Researcher: Which surface does this nanobody cover on its target, an arthropod protein containing an EF-Tu/EF1A C-terminal domain?

The target is MVMAKPGTVKSHDHLETQVYVLSKEEGGRPKPFTSYFQPQMFCLTWDTSCQVTIPDKEMVMPGEDSKLILRLFKPMVIEQGQRFTLRDGMQTLGTGVVTKILPSLKEDDRQQLLEGKKAREKRLAAQSAKN

The starting binder is QVQLQESGGGLVQAGGSLRLSCAASRSSPINTIMNWYRQPPGMQRELVATILGRFYIDYADSVKGRFTISRDRARNTVYLQMNSLKPEDTGVYYCNALENDLKRGSLGFYWGQGTQVTVSS

A model of the two together, with the target as the first chain:
């Protein structure tokens, strides 16, 4: 009768996390970052680009702990407690844990997130053509 | 490769205490994220405690207030102080490190061999 599947995996795109950002001496990215930074989030089974919001301060320095709000460019299978790594290209940024699943991004917010990436890429391409 | 070795398990009466240790062969995982898991008889391994970075510590609801995770960076060791033990705390306790893979490709998860904790009434 009932086909409710225990443990049905669910995708999420909006996460509260706690992250430790590696110092330069630990092999991490040496530059600080601010909100709207766009690293890649890596889990065992997937990776995706995401946009960072730093709710409690202006920037995160190498060697610091920070709460980070992550808005994922693609909804991904994930749950509270999942461990992950952040990277910026070839450089490891840090390691974290998902502390809370936040309400899913509304369609408007999701479109702005995705269009922001495309607009940024287009702007950078236009800047290269200028000079 | 990081090597992890747990110690401090044993048989203890309900209400008693034990202190588990997890020694790591090098410092890098001690500085990032270390976990304690346990596997009760006939059950899946479950997370007990996490220490991440400099300030983040979290516990499973079932052990909050009774267990304390801590770290001695100089000795590359993570501890789990277990107080007010209950029979349901019985199981094999494993420490676990997440090591950042500076090469791209995969996360490194490293496990110790485990230490048995048995809590009798």
């Amino acid at each position: 009768m009932v086909m409710a599947k225990p443990g049905t995996v669910k995708s999420h795109d909006h996460l509260e996390t706690q992250v430790y950002v590696l110092s330069k001496e630990e092999g991490g990215r040496p530059k600080p970052f601010t909100s709207y930074f766009q690293p890649q989030m890596f889990c065992l089974t997937w990776d995706t680009s995401c946009q960072v919001t730093i709710p409690d301060k202006e920037m995160v320095m190498p060697g610091e702990d920070s709460k980070l709000i992550l808005r994922l460019f693609k909804p991904m299978v994930i749950e509270q407690g999942q461990r992950f790594t952040l990277r910026d290209g070839m450089q490891t940024l840090g390691t974290g844990v998902v502390t809370k699943i936040l309400p899913s991004l509304k369609e408007d917010d999701r479109q702005q997130l995705l269009e922001g990436k495309k607009a940024r890429e287009k702007r950078l391409a236009a800047q290269s053509a200028k000079n | 490769q990081v090597q992890l070795q747990e110690s401090g398990g044993g048989l203890v009466q309900a209400g008693g205490s034990l202190r588990l240790s997890c020694a790591a062969s090098r410092s890098s995982p001690i500085n990032t994220i270390m976990n304690w898991y346990r596997q009760p008889p006939g059950m899946q391994r479950e997370l007990v405690a996490t220490i991440l970075g400099r300030f983040y510590i979290d516990y499973a609801d079932s052990v909050k207030g009774r267990f304390t995770i801590s770290r001695d960076r100089a000795r590359n060791t993570v501890y789990l102080q277990m107080n007010s033990l209950k029979p349901e705390d019985t199981g094999v306790y494993y420490c676990n490190a997440l090591e950042n893979d500076l090469k791209r490709g995969s996360l490194g998860f490293y496990w110790g061999q485990g230490t048995q904790v048995t809590v009798s009434s």

Modeller: Mostly a face of beta strands, including the target's Tyr20, Arg83 and Thr95, plus neighbouring loops. Binder numbering is sequential, not an antibody scheme. None of these binders has been made or assayed, so structures and outcomes alike are predictions.

Researcher: Could swapping leucine 52 to isoleucine and arginine 54 to glycine in CDR2 tighten the hold?

Modeller: No, the predicted hold is far looser, with no reliable pose. In the parent sequence, Leu52 rests against the target's Gln18, Val19, Tyr20 and Gly96, while Arg54's backbone hydrogen-bonds to target Asp65. Earlier branching may spoil the fit, or glycine may loosen the loop.

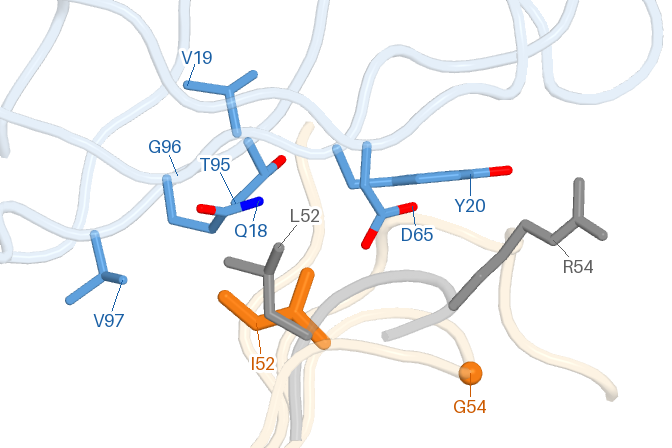
Leucine 52 to isoleucine and arginine 54 to glycine near target Tyr20 and Asp65, with old side chains gray, new ones orange and target residues blue. These views use one predicted model apiece and draw its polar contacts as dashes; a bond that most other predictions lack is treated as absent in the text.

Researcher: Does affinity gain or lose with serine 106 to threonine and leucine 107 to tyrosine in CDR3?

Modeller: Predicted affinity gains, and this mutant becomes the parent sequence. Leu107 lay against target Cys43 and Thr85; tyrosine meets Phe84 and Thr85 and hydrogen-bonds to Leu44's backbone. Thr106 makes no lasting contact, so the larger, polar ring is the likelier contributor, though neither swap is isolated.

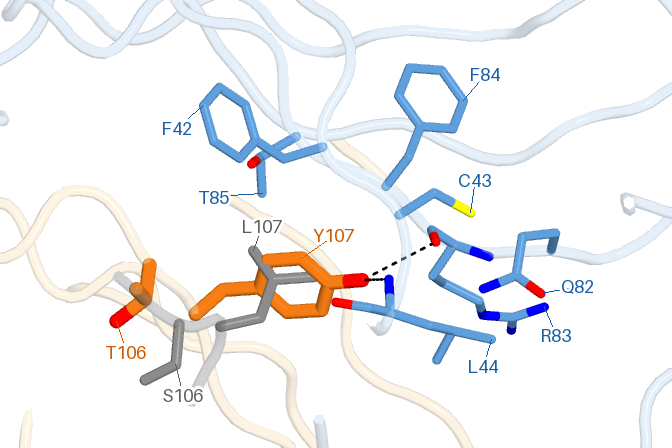
Serine 106 to threonine and leucine 107 to tyrosine, with target Leu44, Phe84 and Thr85.

Researcher: How does threonine 32 to valine with tyrosine 56 to histidine rank?

Modeller: Far below the parent sequence in predicted binding, with no dependable pose. Thr32 in CDR1 only grazed target Tyr20, Leu22 and Thr95, while Tyr56 in CDR2 leaned on Gln18. Histidine's smaller, more polar ring may suit that spot poorly, but either swap could be responsible.

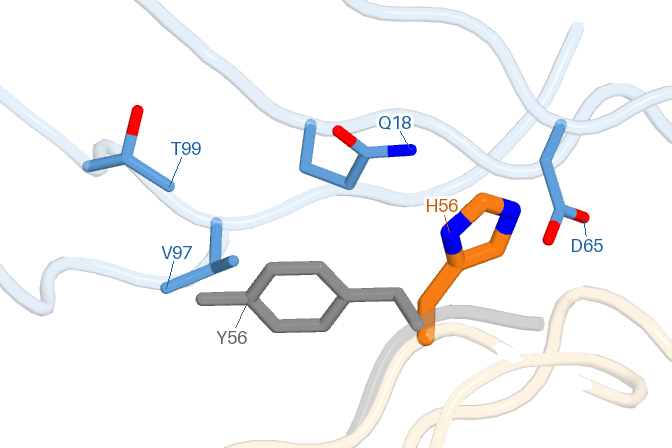
Tyrosine 56 to histidine, with target Gln18, Val97 and Thr99.

Researcher: Does binding rise with threonine 32 to valine and isoleucine 33 to methionine?

Modeller: Yes, predicted binding rises, and both swaps carry forward. Valine replaces a hydroxyl with a methyl and settles against the target residues threonine only grazed. Flexible Met33 keeps isoleucine's contact with target Thr95 and reaches Arg83. This packing apparently outweighs lost contacts with target Glu26, Gly27 and Arg87. It also casts suspicion on histidine in the previous mutant.

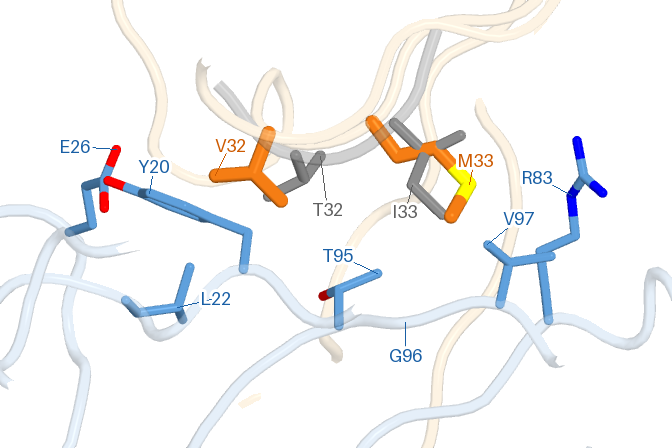
Threonine 32 to valine and isoleucine 33 to methionine, with target Tyr20, Leu22, Arg83 and Thr95.

Researcher: Could glycine 53 to histidine with leucine 98 to serine tighten the hold?

Modeller: No, the modelled hold is much looser, and the pose is uncertain. Gly53 skimmed target Tyr20 and Asp65, where a ring may not fit. Leu98 in CDR3 covered target Arg83 and Thr95, which small, polar serine probably cannot do.

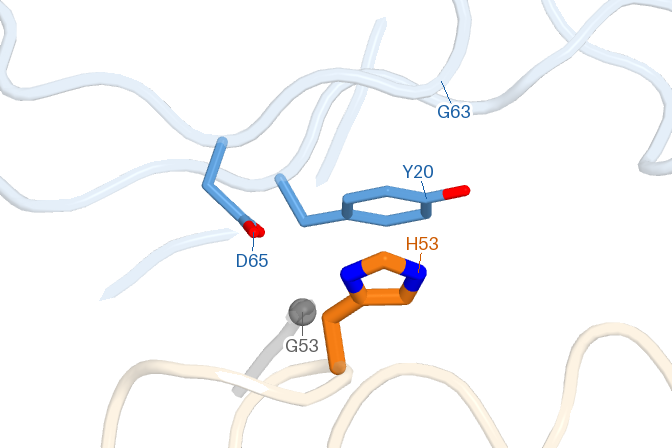
Glycine 53 to histidine, with target Tyr20, Gly63 and Asp65.

Researcher: What happens to affinity with valine 32 to leucine and methionine 33 to tryptophan?

Modeller: Predicted affinity drops sharply, and no convincing pose emerges. Val32 and Met33 already sit against target Thr95 and its neighbours, so enlarging both plausibly overcrowds the patch.

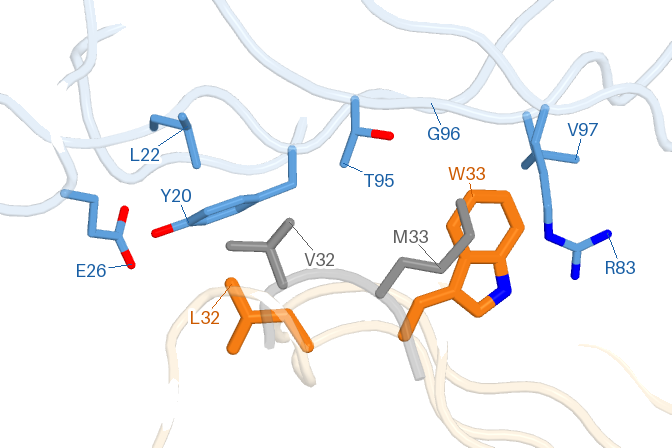
Valine 32 to leucine and methionine 33 to tryptophan, with target Tyr20, Arg83 and Thr95.

Researcher: Where does asparagine 35 to serine with tyrosine 107 to proline rank?

Modeller: Far below the parent sequence, by prediction. Shorter Ser35 loses asparagine's hydrogen bond to target Arg83, and binder Thr50 loses its own, though Asn96 gains one. Proline retains only target Thr85 from tyrosine's broad footprint and hydrogen bonds. Both losses could matter.

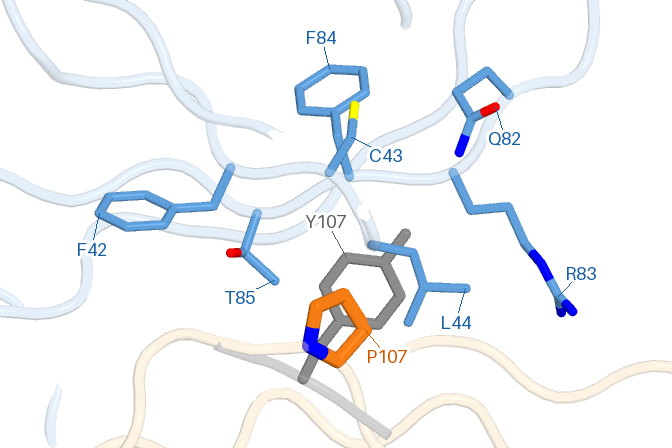
Tyrosine 107 to proline, with target Leu44, Arg83 and Thr85.

Researcher: Does binding rise after serine 28 to isoleucine in CDR1?

Modeller: No, computed binding falls steeply. Neither residue steadily touches the target, but the loop seems to shift: binder Ile30 and Asn31 move onto target Tyr20, while Val32 loses its packing. The effect looks indirect.

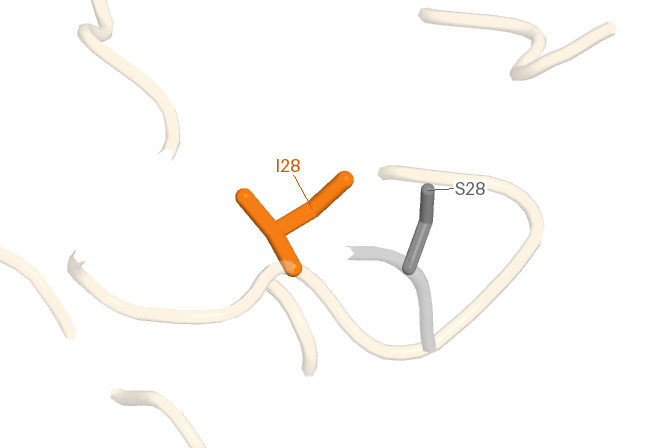
Serine 28 to isoleucine, with no target residue close enough to draw.

Researcher: Could aspartate 58 to tyrosine give a tighter hold?

Modeller: No, the predicted hold stays similar, and the parent sequence stands. Neither side chain at this CDR2 position makes a stable target contact. Binder Leu102 picks up target Gly27 without evident benefit.

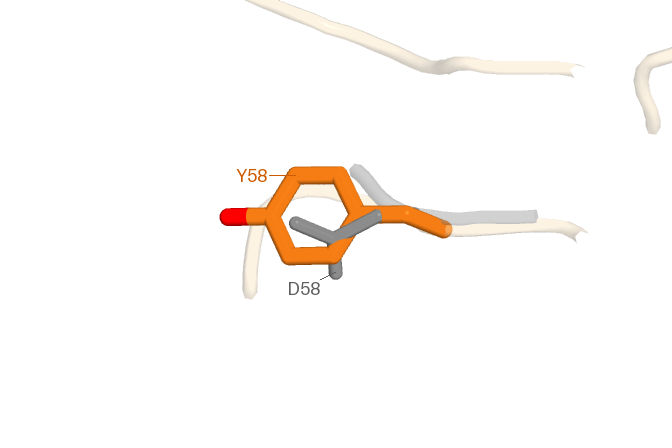
Aspartate 58 to tyrosine, with no target residue within drawing range.

Researcher: Is affinity gained or lost with threonine 50 to valine and leucine 52 to arginine?

Modeller: Much is lost in the prediction, along with any trustworthy pose. Valine lacks the hydroxyl for Thr50's hydrogen bond to target Arg83. Arginine brings length and charge where Leu52 nestled among target Gln18, Tyr20, Thr95 and Gly96. Either could be damaging.

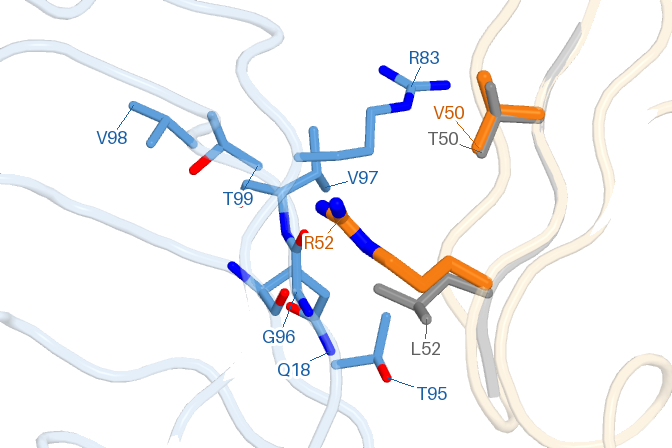
Threonine 50 to valine and leucine 52 to arginine, with target Gln18, Arg83 and Thr95.

Researcher: How does proline 29 to threonine with tyrosine 107 to glutamine rank?

Modeller: Below the parent sequence in predicted binding. Thr29 gives up proline's contact with target Glu26. Gln107 still hydrogen-bonds to target Arg83's backbone and touches Phe84, but loses Cys43, Leu44 and Thr85, suggesting that polarity alone cannot replace the ring.

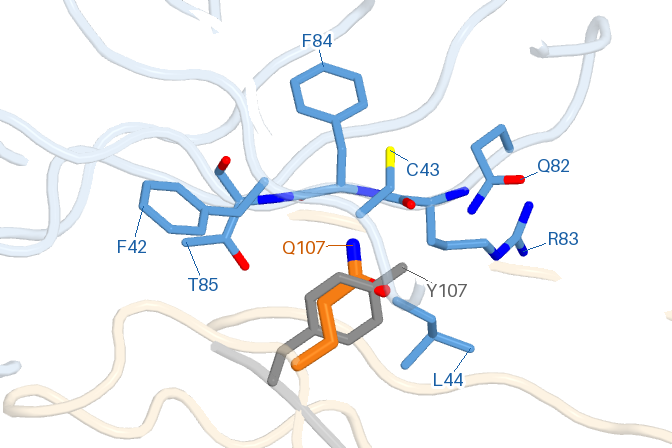
Tyrosine 107 to glutamine, with target Cys43, Arg83 and Phe84.

Researcher: Does binding rise after tyrosine 56 to leucine?

Modeller: No, predicted binding falls heavily, with no settled pose. Tyr56 lies across target Gln18, Val97 and Thr99. Leucine is hydrophobic but shorter and branched, so a broad, flat face probably matters here.

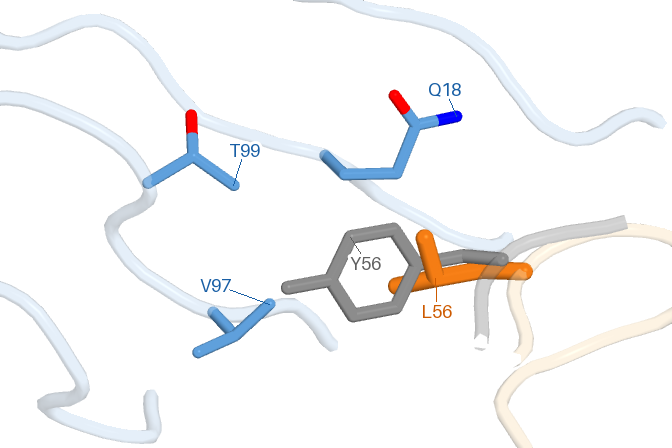
Tyrosine 56 to leucine, with target Gln18, Val97 and Thr99.

Researcher: Could tyrosine 56 to phenylalanine tighten the hold?

Modeller: Yes, the predicted hold is tighter, making this the parent sequence. Phenylalanine meets the same target residues, so the hydroxyl appears dispensable and may be costly to bury. Elsewhere, binder Leu102 gains target Gly27, while Phe55 stops packing against Asp65.

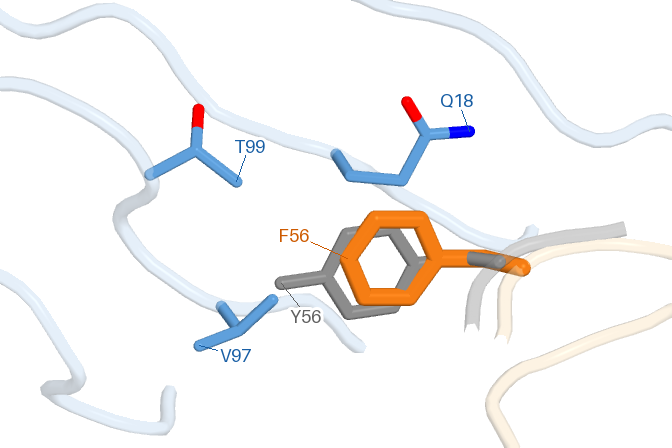
Tyrosine 56 to phenylalanine, with target Gln18, Val97 and Thr99.

Researcher: Does affinity gain or lose with leucine 102 to alanine and glycine 105 to serine?

Modeller: Predicted affinity loses substantially. Leu102 reached target Gly27 and Thr92, whereas alanine just brushes Met90 and Thr92. Ser105 lacks glycine's backbone hydrogen bond to target Arg87, perhaps because CDR3 needs glycine's flexibility to make it.

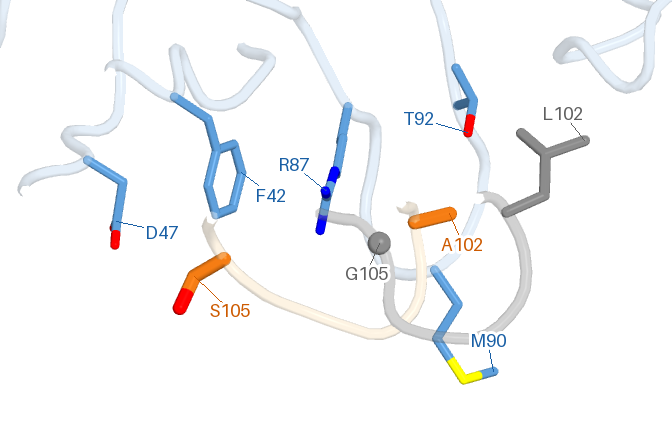
Leucine 102 to alanine and glycine 105 to serine, with target Arg87, Met90 and Thr92.

Researcher: How does aspartate 58 to tyrosine rank now that the parent sequence has Phe56?

Modeller: Far below it, by prediction. Position 58 still has no steady partner, so the contacts offer no explanation. A swap that is neutral in one background may not be in another.

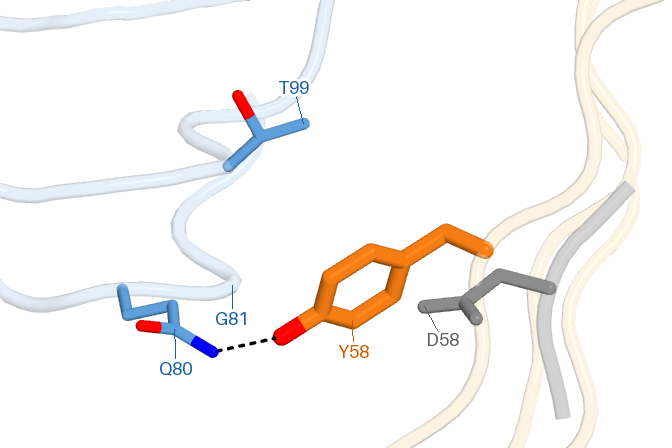
Aspartate 58 to tyrosine, with target Gln80, Gly81 and Thr99.

Researcher: Does binding rise with leucine 98 to valine and glycine 105 to serine?

Modeller: No, modelled binding falls greatly. Shorter Val98 hardly reaches target Thr95, where leucine packed, and Ser105 again loses the bond to Arg87. Binder Tyr107 also loses its bond to target Leu44. A new salt bridge from binder Arg73 to target Glu26 apparently cannot compensate.

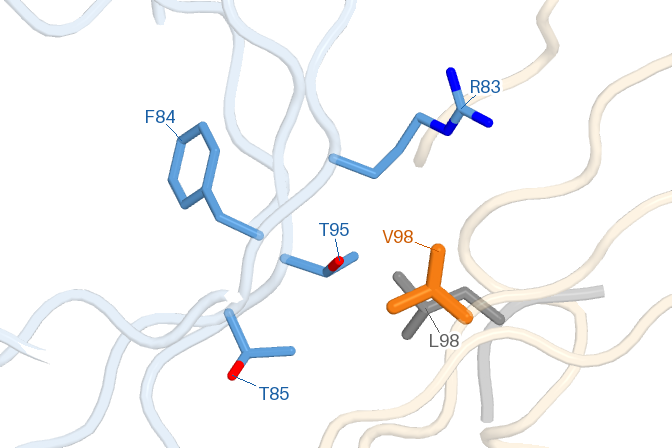
Leucine 98 to valine, with target Arg83, Thr85 and Thr95.

Researcher: Could arginine 54 to lysine tighten the hold?

Modeller: No, the predicted hold is much looser. Lysine keeps the charge and the backbone bond to target Asp65, and adds a bond to Gly63's backbone. However, binder Met33 loses target Thr95 and Phe109 loses Arg83, so the cost may lie in a shifted fit.

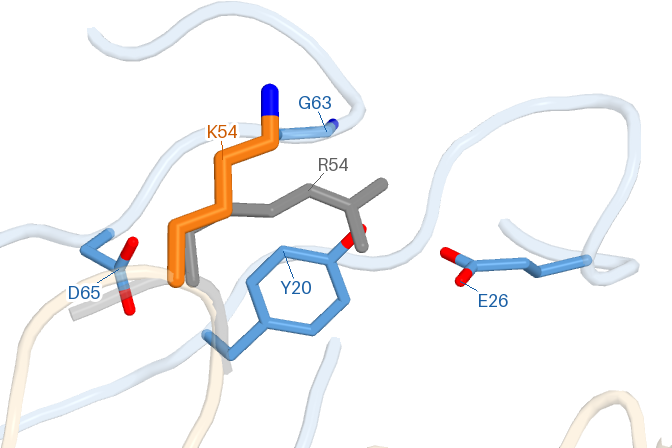
Arginine 54 to lysine, with target Gly63 and Asp65.

Researcher: Which design is best overall, and what does this target want?

Modeller: The best carries Val32, Met33, Phe56, Thr106 and Tyr107, with a confidently modelled interface and far better predicted binding than the start.

Its sequence is QVQLQESGGGLVQAGGSLRLSCAASRSSPINVMMNWYRQPPGMQRELVATILGRFFIDYADSVKGRFTISRDRARNTVYLQMNSLKPEDTGVYYCNALENDLKRGTYGFYWGQGTQVTVSS

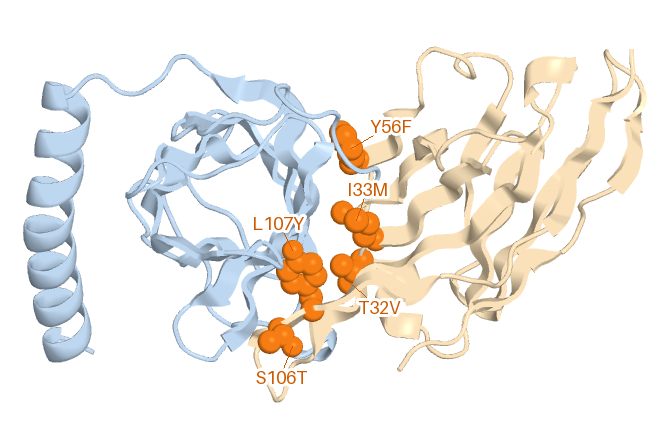
The final complex, with the target pale blue, the binder pale orange and changed side chains as orange spheres.

Modeller: The predictions favor moderately sized hydrophobic side chains around target Tyr20 and Thr95, supplied by binder Val32, Met33, Leu52 and Leu98, with Leu102 reaching target Thr92. They favor phenylalanine at binder position 56 over target Val97, and tyrosine at 107, where a ring can both pack and hydrogen-bond near target Leu44.

They also favor keeping the binder's polar links: Asn35 and Thr50 to target Arg83, Arg54's backbone to Asp65, Asn100 to Thr95 and Gly105's backbone to Arg87. Much of this rests on paired swaps, so individual roles remain inferred. Avoid crowding binder positions 32 and 33, putting charge at 52, shrinking the CDR3 leucines or losing the rings, and do not assume that conservative or non-contacting swaps are harmless.